Substitutions in a minibinder directed at an SMI1/KNR4 family protein

The target was an SMI1/KNR4 family protein from Burkholderiales. Its site consisted of strands and adjoining loops, with aromatic and aliphatic side chains interspersed among acidic ones. All structures and binding effects described here were computed, not measured.

Target sequence: MTPISLLDFLRLGAFGPYTPKVHCTPEDVFLALGAPDEAYAPGDLDRAYVAGDARCFPLILAYGDVEFHFAAPSELTTLFVDSFSGRRGAPDGGPLKLADPGPLREGTSLAQFEATAAALGIGIRSIRPYSPPYAFVALTEGGVEVGFEHDDPDAPGSEPVLRWFCWTHPKP

Starting binder sequence: QANTVLAFSLLFQFRKKLSDLRSIPVNPDAFNIDPDPSDVDSVIDYMEDVVDDVFPDDDDNEEDRAEAKRIVKRIENRAERYA

Modelled complex:
């Protein structure tokens, strides 16, 4: 298994041999990345995952901490990480061998993320607040969104810290 | 459609984080508990009700209840990102 560089994901939007795109199927992900650890659907899972029955979507495929959320048989909505089960707060890829997490570690402050991204030559297109007063999202040059949220929004001196990152298809 | 996908994603995040907190099993059938998935506000209300049910307001639950409420608030904040 060739390691998947999380720095390449931040820079380029590439996730190993797979590049997230809207018109993508669970089979496309399987062919690129192999079998997921787990799969979830609110409807009949075999009908959603195996048969591609749109009535049984949405569908989530999980590779350790890495999740692929499908709205429909040919519609990937997000590649999403909000758990960090790997070493030193990095995400764990389950059957995937994730590498080079860089600043993608749970608890990294927004300021630390910006500094580390600059040191590693990773461009940040924008940083915007969401859901005032306590949360921010950075958009990287690779089109990856990185979410920073307060641990305890009521605590004095609280700083926003990394809690999730994702690729998300553009809204229709 | 976009709200339905967002609602399910938010429910999945919620169940995952809540199960980490109390070792509550991730039950696929729990994702079929039917708030109106086309309405994000209904999903948020559902999550608040689950917290009150799993972590009743008493002395034995104070710390876990506070953390569960923070989890719901973080998920609510994420939903606003798509507004």

The 83-residue binder initially met the site with two helices. Helix 1 lay against target Tyr40, Ile60, Glu67 and their neighbors, while helix 3 reached target Tyr130, Glu145 and Trp164. Each variant was made from the running best and compared with it.

The first variant combined F31H and N77I. Binder Phe31, in a loop, had grazed target Tyr40 and Pro42, while Asn77 in helix 3 hydrogen-bonded to target Ser131. Predicted affinity was essentially unchanged, and the starting design was kept. Ile77 traded the hydrogen bond for packing against target Tyr130, Ser131 and Tyr134, and His31 made no persistent contact, so gains and losses may have balanced.

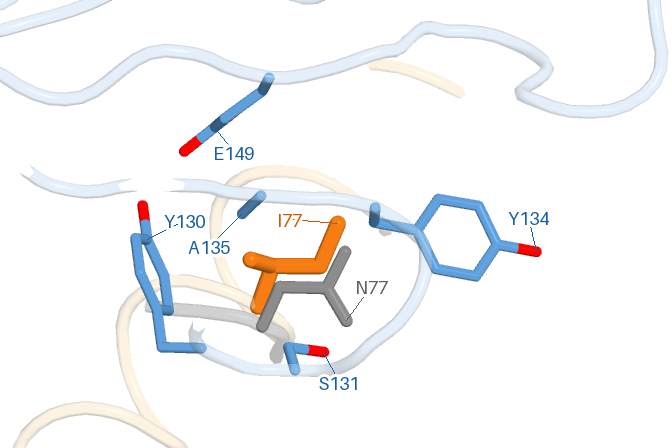
N77I is shown with the old side chain in gray, the new one in orange, and target residues including Tyr130, Ser131 and Tyr134 in blue. Here and below, any dashes link polar atoms that lie close in one sampled model; the description keeps to bonds found in a majority of the models.

F12K and N77H replaced helix 1 residue Phe12, which rested on target Tyr40, Ile60 and Glu67, and the asparagine bonded to target Ser131. This variant was a far poorer predicted binder and was discarded. It could not be placed reliably on the target, so contacts offered no explanation, although putting a charge against a largely nonpolar patch was a plausible cost.

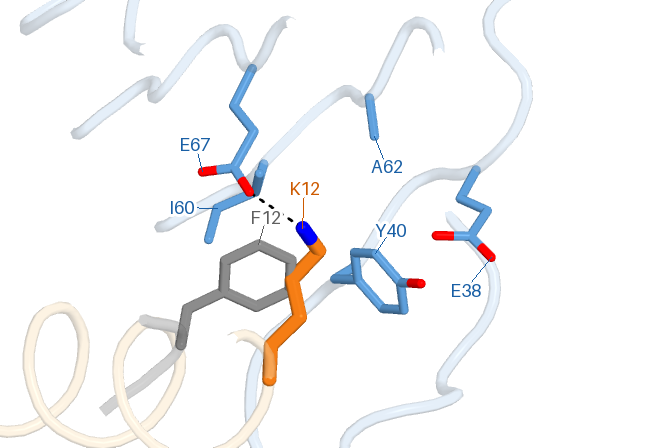
F12K is shown near target Tyr40, Ile60 and Glu67.

F31L altered the lightly engaged loop phenylalanine, and R78H replaced a helix 3 arginine that formed salt bridges with target Asp82 and Glu149 and lay against target Trp164. Predicted affinity decreased, and neither substitution was kept. No dependable binding geometry emerged, leaving the loss of those salt bridges only a possible cause.

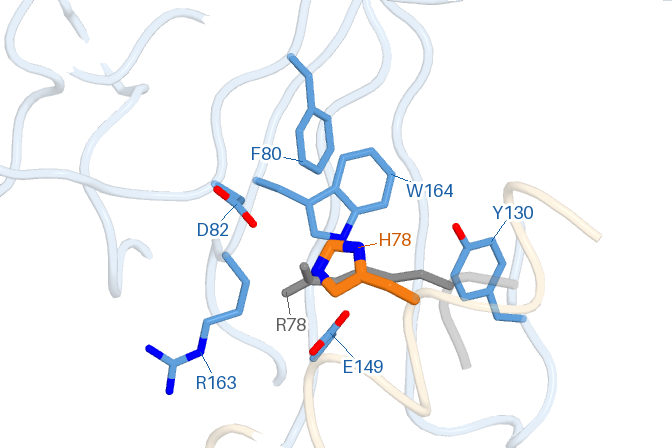
R78H is shown among target Asp82, Glu149 and Trp164.

Q1M and V5Q changed the binder's amino-terminal end, where Gln1 had no lasting contact and Val5 in helix 1 touched target Ala71. The pair was computed to be favorable and gave the new running best. Met1 remained unengaged, whereas Gln5 packed against target Pro58, Ala71 and Thr77 and hydrogen-bonded to the threonine. The longer, polar side chain at position 5 was the likelier contributor, though it was not tested alone.

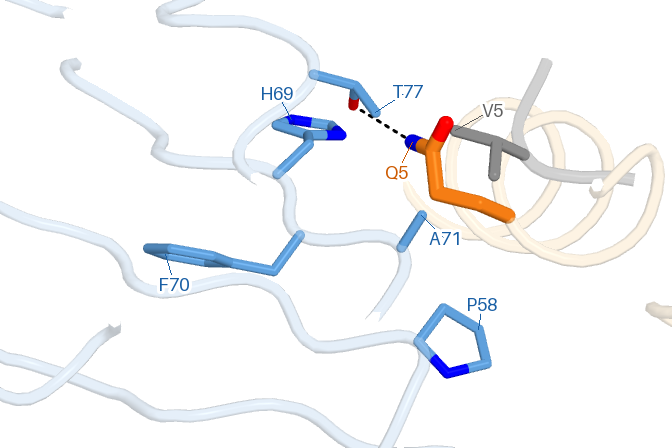
V5Q is shown with target Pro58, Ala71 and Thr77.

F8L was then paired with R78H. In the running best, Phe8 of helix 1 spanned target Tyr40, Ala41, Pro42, Pro58 and Ile60, and Arg78 now contacted only target Phe80. Predicted affinity stayed about level, and the pair was not adopted. Leu8 merely brushed target Pro58, while His78 kept the contact with target Phe80. The binder shifted, detaching Gln5 but bringing Ser9 onto target Ala71 and Phe12 onto target Ala41 and Pro42, which may have compensated.

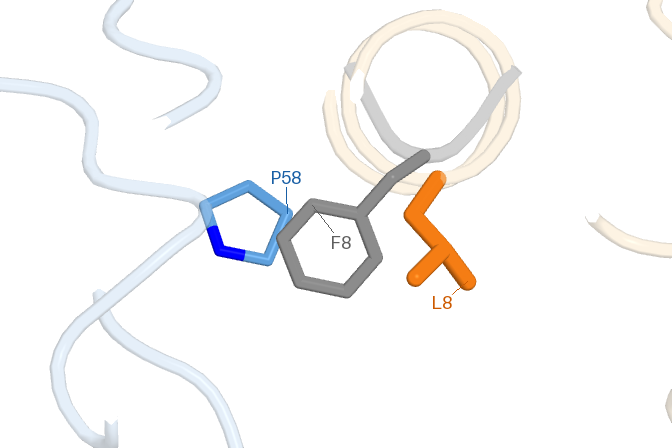
F8L is shown beside target Pro58, with the old binder superimposed on the new pose.

Another variant joined K17R to R78H. Lys17 in helix 1 had hydrogen-bonded to the target's Asp82 backbone and Ser83, and Arg78 had leaned on target Phe80. The result was a poorer predicted binder and was set aside. Arg17 formed salt bridges with target Glu67 and Asp82, and both new residues touched target Phe80, but the binder again shifted and released Gln5. The added charge pairs apparently did not repay the interactions lost.

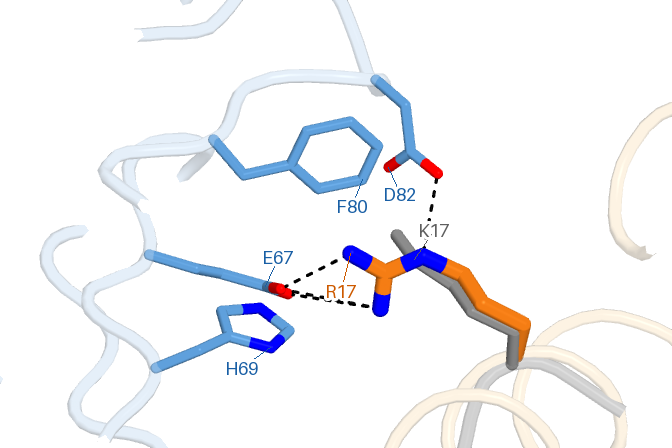
K17R is shown with target Glu67, Phe80 and Asp82, with the old binder overlaid on the new pose.

Q5S shortened the glutamine lying across target Pro58, Ala71 and Thr77, and Y82F removed the hydroxyl from a helix 3 tyrosine that skimmed target Thr78, Cys166 and Thr168. Predicted affinity increased greatly, and both were carried forward. Ser5 touched only target Ala71, but Phe82 settled against target Trp164 and Cys166, while binder Arg81 left that tryptophan. Closer nonpolar packing by the ring probably outweighed the reduced contact at position 5, although the effects were not separated.

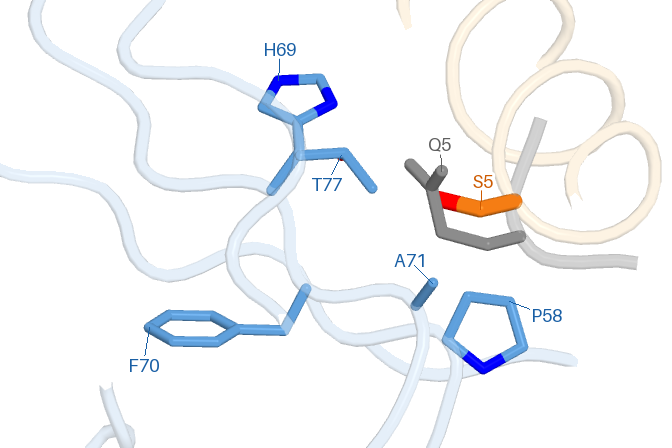
Q5S is shown near target Pro58, Ala71 and Thr77.

Q13F and R81Y involved both interface helices. Gln13 had contacted target Phe80, and Arg81 had lain on target Tyr130 and Val137 while forming a salt bridge with target Glu145. The combination was computed to be unfavorable and was dropped. Tyr81 retained those partners, with a hydrogen bond replacing the salt bridge, and added target Trp164. Phe13 moved onto target Asp82, against which binder Lys17 no longer packed. A nonpolar ring beside that carboxylate may have been costly.

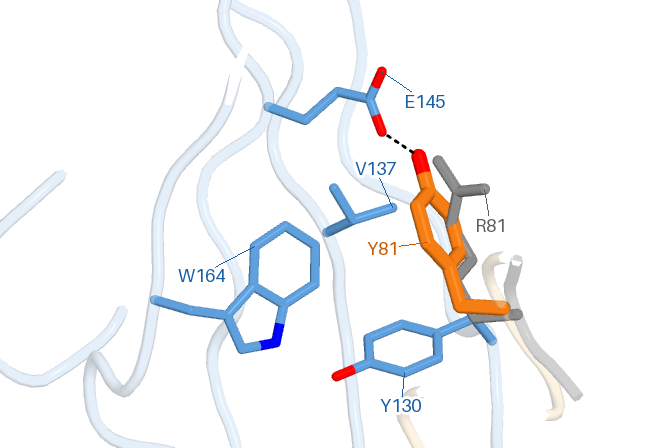
R81Y is shown with target Tyr130, Val137, Glu145 and Trp164.

R81Y was next combined with S5Q, replacing the same salt-bridging arginine and the serine beside target Ala71. This variant was a better predicted binder and became the running best. Gln5 regained target Pro58 and Thr77 and now hydrogen-bonded to target His69. Tyr81 again covered target Tyr130, Val137 and Trp164 and bonded to target Glu145, a mixed surface suited to a ring bearing a hydroxyl. Either substitution could have helped, and the contrast pointed to Q13F as the preceding variant's likely liability.

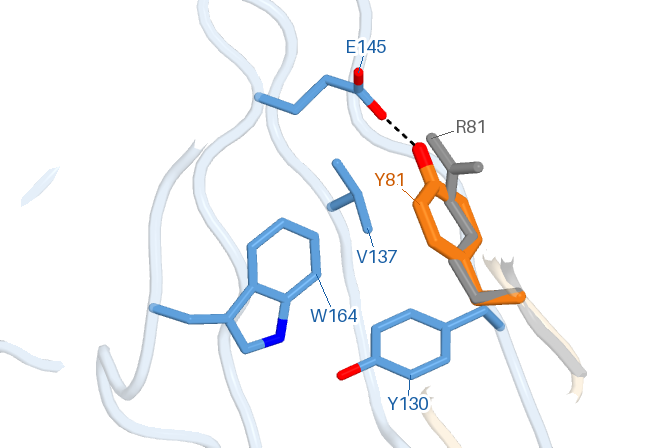
R81Y is shown against target Tyr130, Val137, Glu145 and Trp164.

F12R and E62R replaced the ring on target Tyr40, Ile60 and Glu67 and a helix 3 glutamate with no stable target contact. Predicted affinity decreased sharply, so the running best stood. Arg12 formed salt bridges with target Glu38 and Glu67, while Arg62 stayed unengaged. The binder shifted, breaking the Ser9 hydrogen bond to target His69 and the Gln13 contact with target Phe80. Charge pairing seemed a poor replacement for nonpolar packing at position 12, consistent with the lysine variant.

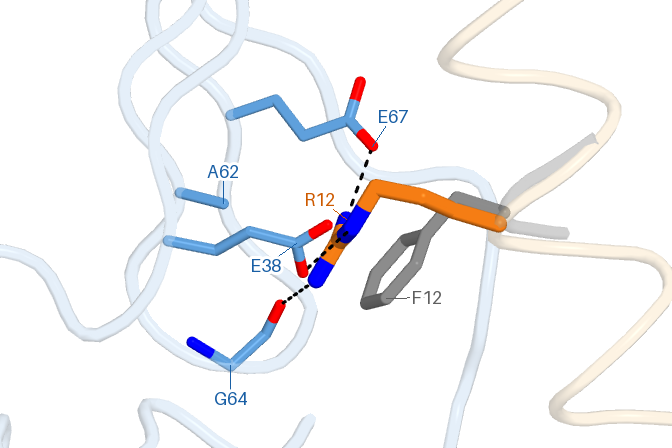
F12R is shown near target Glu38, Gly64 and Glu67, with the old binder superimposed on the new pose.

K16H and E80T changed helix 1 residue Lys16, which bridged target Glu67 and Asp82, and helix 3 residue Glu80, which hydrogen-bonded to target Ser131. The pair was computed to be strongly unfavorable and was rejected. His16 and Thr80 made only glancing contact with target Tyr40 and Tyr130, respectively, and binder Asn77 lost its backbone hydrogen bond to target Ser131. A shorter, mostly neutral histidine probably could not serve the two acids, though the losses on helix 3 may also have mattered.

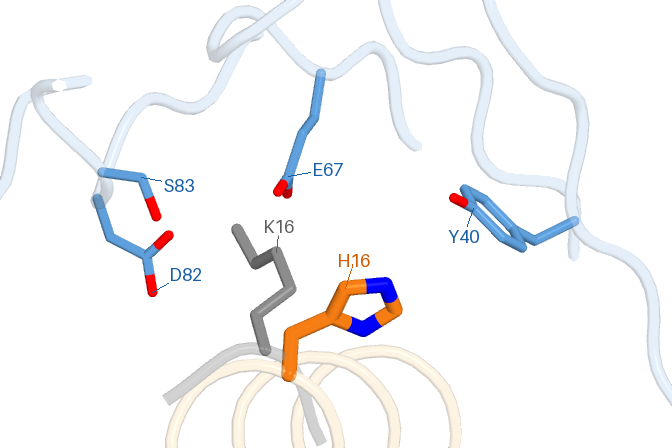
K16H is shown with target Tyr40, Glu67 and Asp82.

S9M and F12M replaced the serine bonded to target His69 and the phenylalanine on target Tyr40, Ile60 and Glu67. The variant was a comparable predicted binder and was not retained. Met9 lay against target His69 and Phe80, and Met12 against target Tyr40 and Ile60. Methionine appeared to preserve the nonpolar packing at position 12, although compensation by Met9 remained possible.

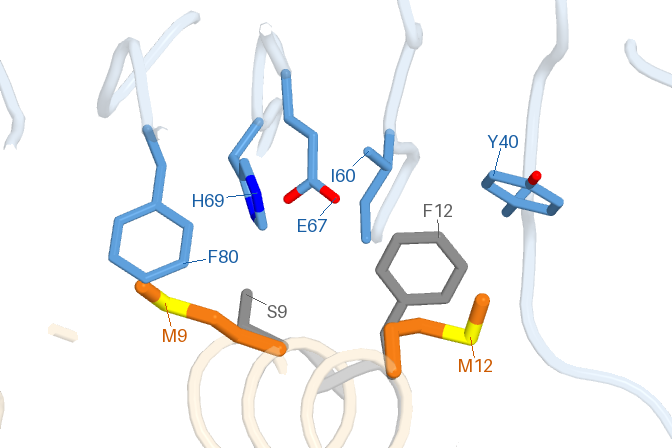
F12M and S9M are shown with target Tyr40, Ile60, His69 and Phe80.

T4S and N32Q altered Thr4 in helix 1, which touched target Pro58, and loop residue Asn32, which touched target Gly43. Predicted affinity changed little, leaving the running best in place. Ser4 scarcely reached the proline, Gln32 had no consistent partner, and the Asn77 backbone bond to target Ser131 disappeared, suggesting that these contacts contributed little.

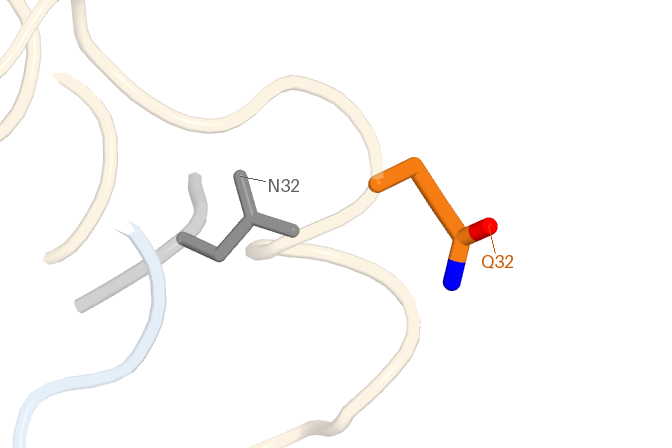
N32Q is shown with the old binder overlaid on the new pose and no target residue close enough to draw.

R70Y and Y81V both lay in helix 3, where Arg70 contacted target Asp151 and Tyr81 engaged target Tyr130, Val137, Glu145 and Trp164. Predicted affinity decreased, and the pair was discarded. Tyr70 still touched the aspartate, and binder Arg74 gained a salt bridge with target Glu149, but Val81 kept only its nonpolar partners. The smaller side chain and its missing hydrogen bond to target Glu145 were plausible causes, though R70Y could not be excluded.

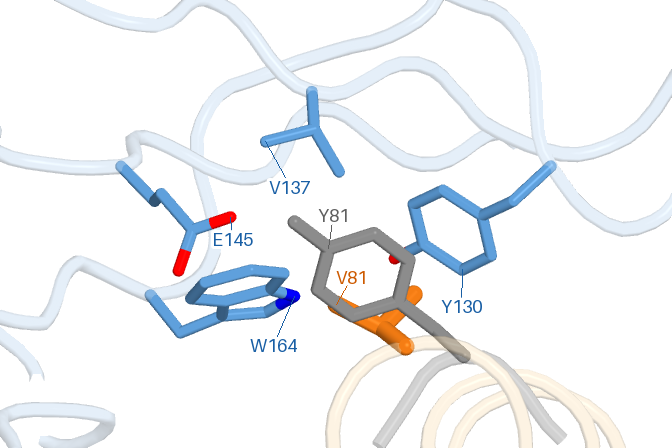
Y81V is shown among target Tyr130, Val137, Glu145 and Trp164.

F12W and Q13Y enlarged the phenylalanine on target Tyr40, Ile60 and Glu67 and the glutamine on target Phe80. This variant was a poorer predicted binder and was not kept. Trp12 preserved the nonpolar contacts and hydrogen-bonded to target Glu67. Tyr13, like Phe13 earlier, lay on target Asp82 as binder Lys17 lost its packing there. The repeated pattern implicated an aromatic residue at position 13, without clearing tryptophan at position 12.

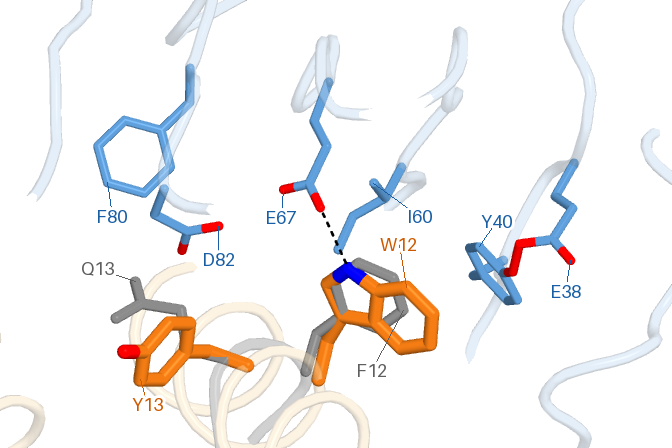
F12W and Q13Y are shown with target Tyr40, Ile60, Glu67, Phe80 and Asp82.

The best design overall came from the S5Q and R81Y variant. It differed from the start by Q1M, V5Q, R81Y and Y82F and was a far better predicted binder, with a confidently modelled interface.

Final binder sequence: MANTQLAFSLLFQFRKKLSDLRSIPVNPDAFNIDPDPSDVDSVIDYMEDVVDDVFPDDDDNEEDRAEAKRIVKRIENRAEYFA

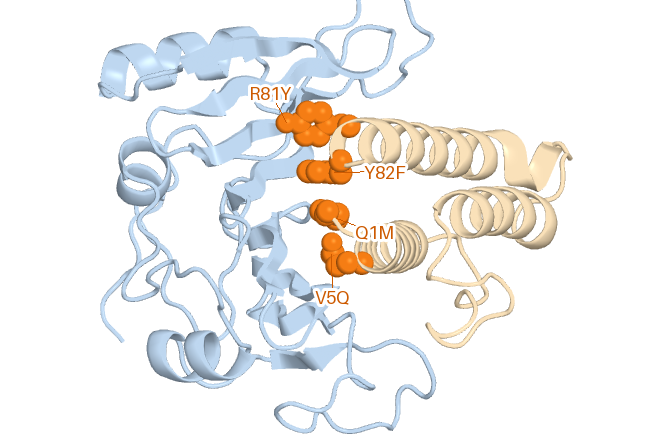
The whole final complex is shown with the target in pale blue, the binder in pale orange and the side chains that differ from the start as orange spheres.

On binder helix 1, the predictions favored a nonpolar residue such as Phe12 against target Tyr40 and Ile60, Lys16 between target Glu67 and Asp82, and glutamine at positions 5 and 13. On helix 3, they favored Phe82 against target Trp164 and Cys166, and Tyr81 combining ring packing with a hydrogen bond to target Glu145. The best design also retained Arg78 beside target Asp82 and Glu149, and Glu80 beside target Ser131. The predictions disfavored variants with a positive charge at binder position 12, aromatic rings at 13, histidine at 16 or valine at 81, and none containing His78 improved. Because substitutions were made in pairs, these single-position preferences remained inferences.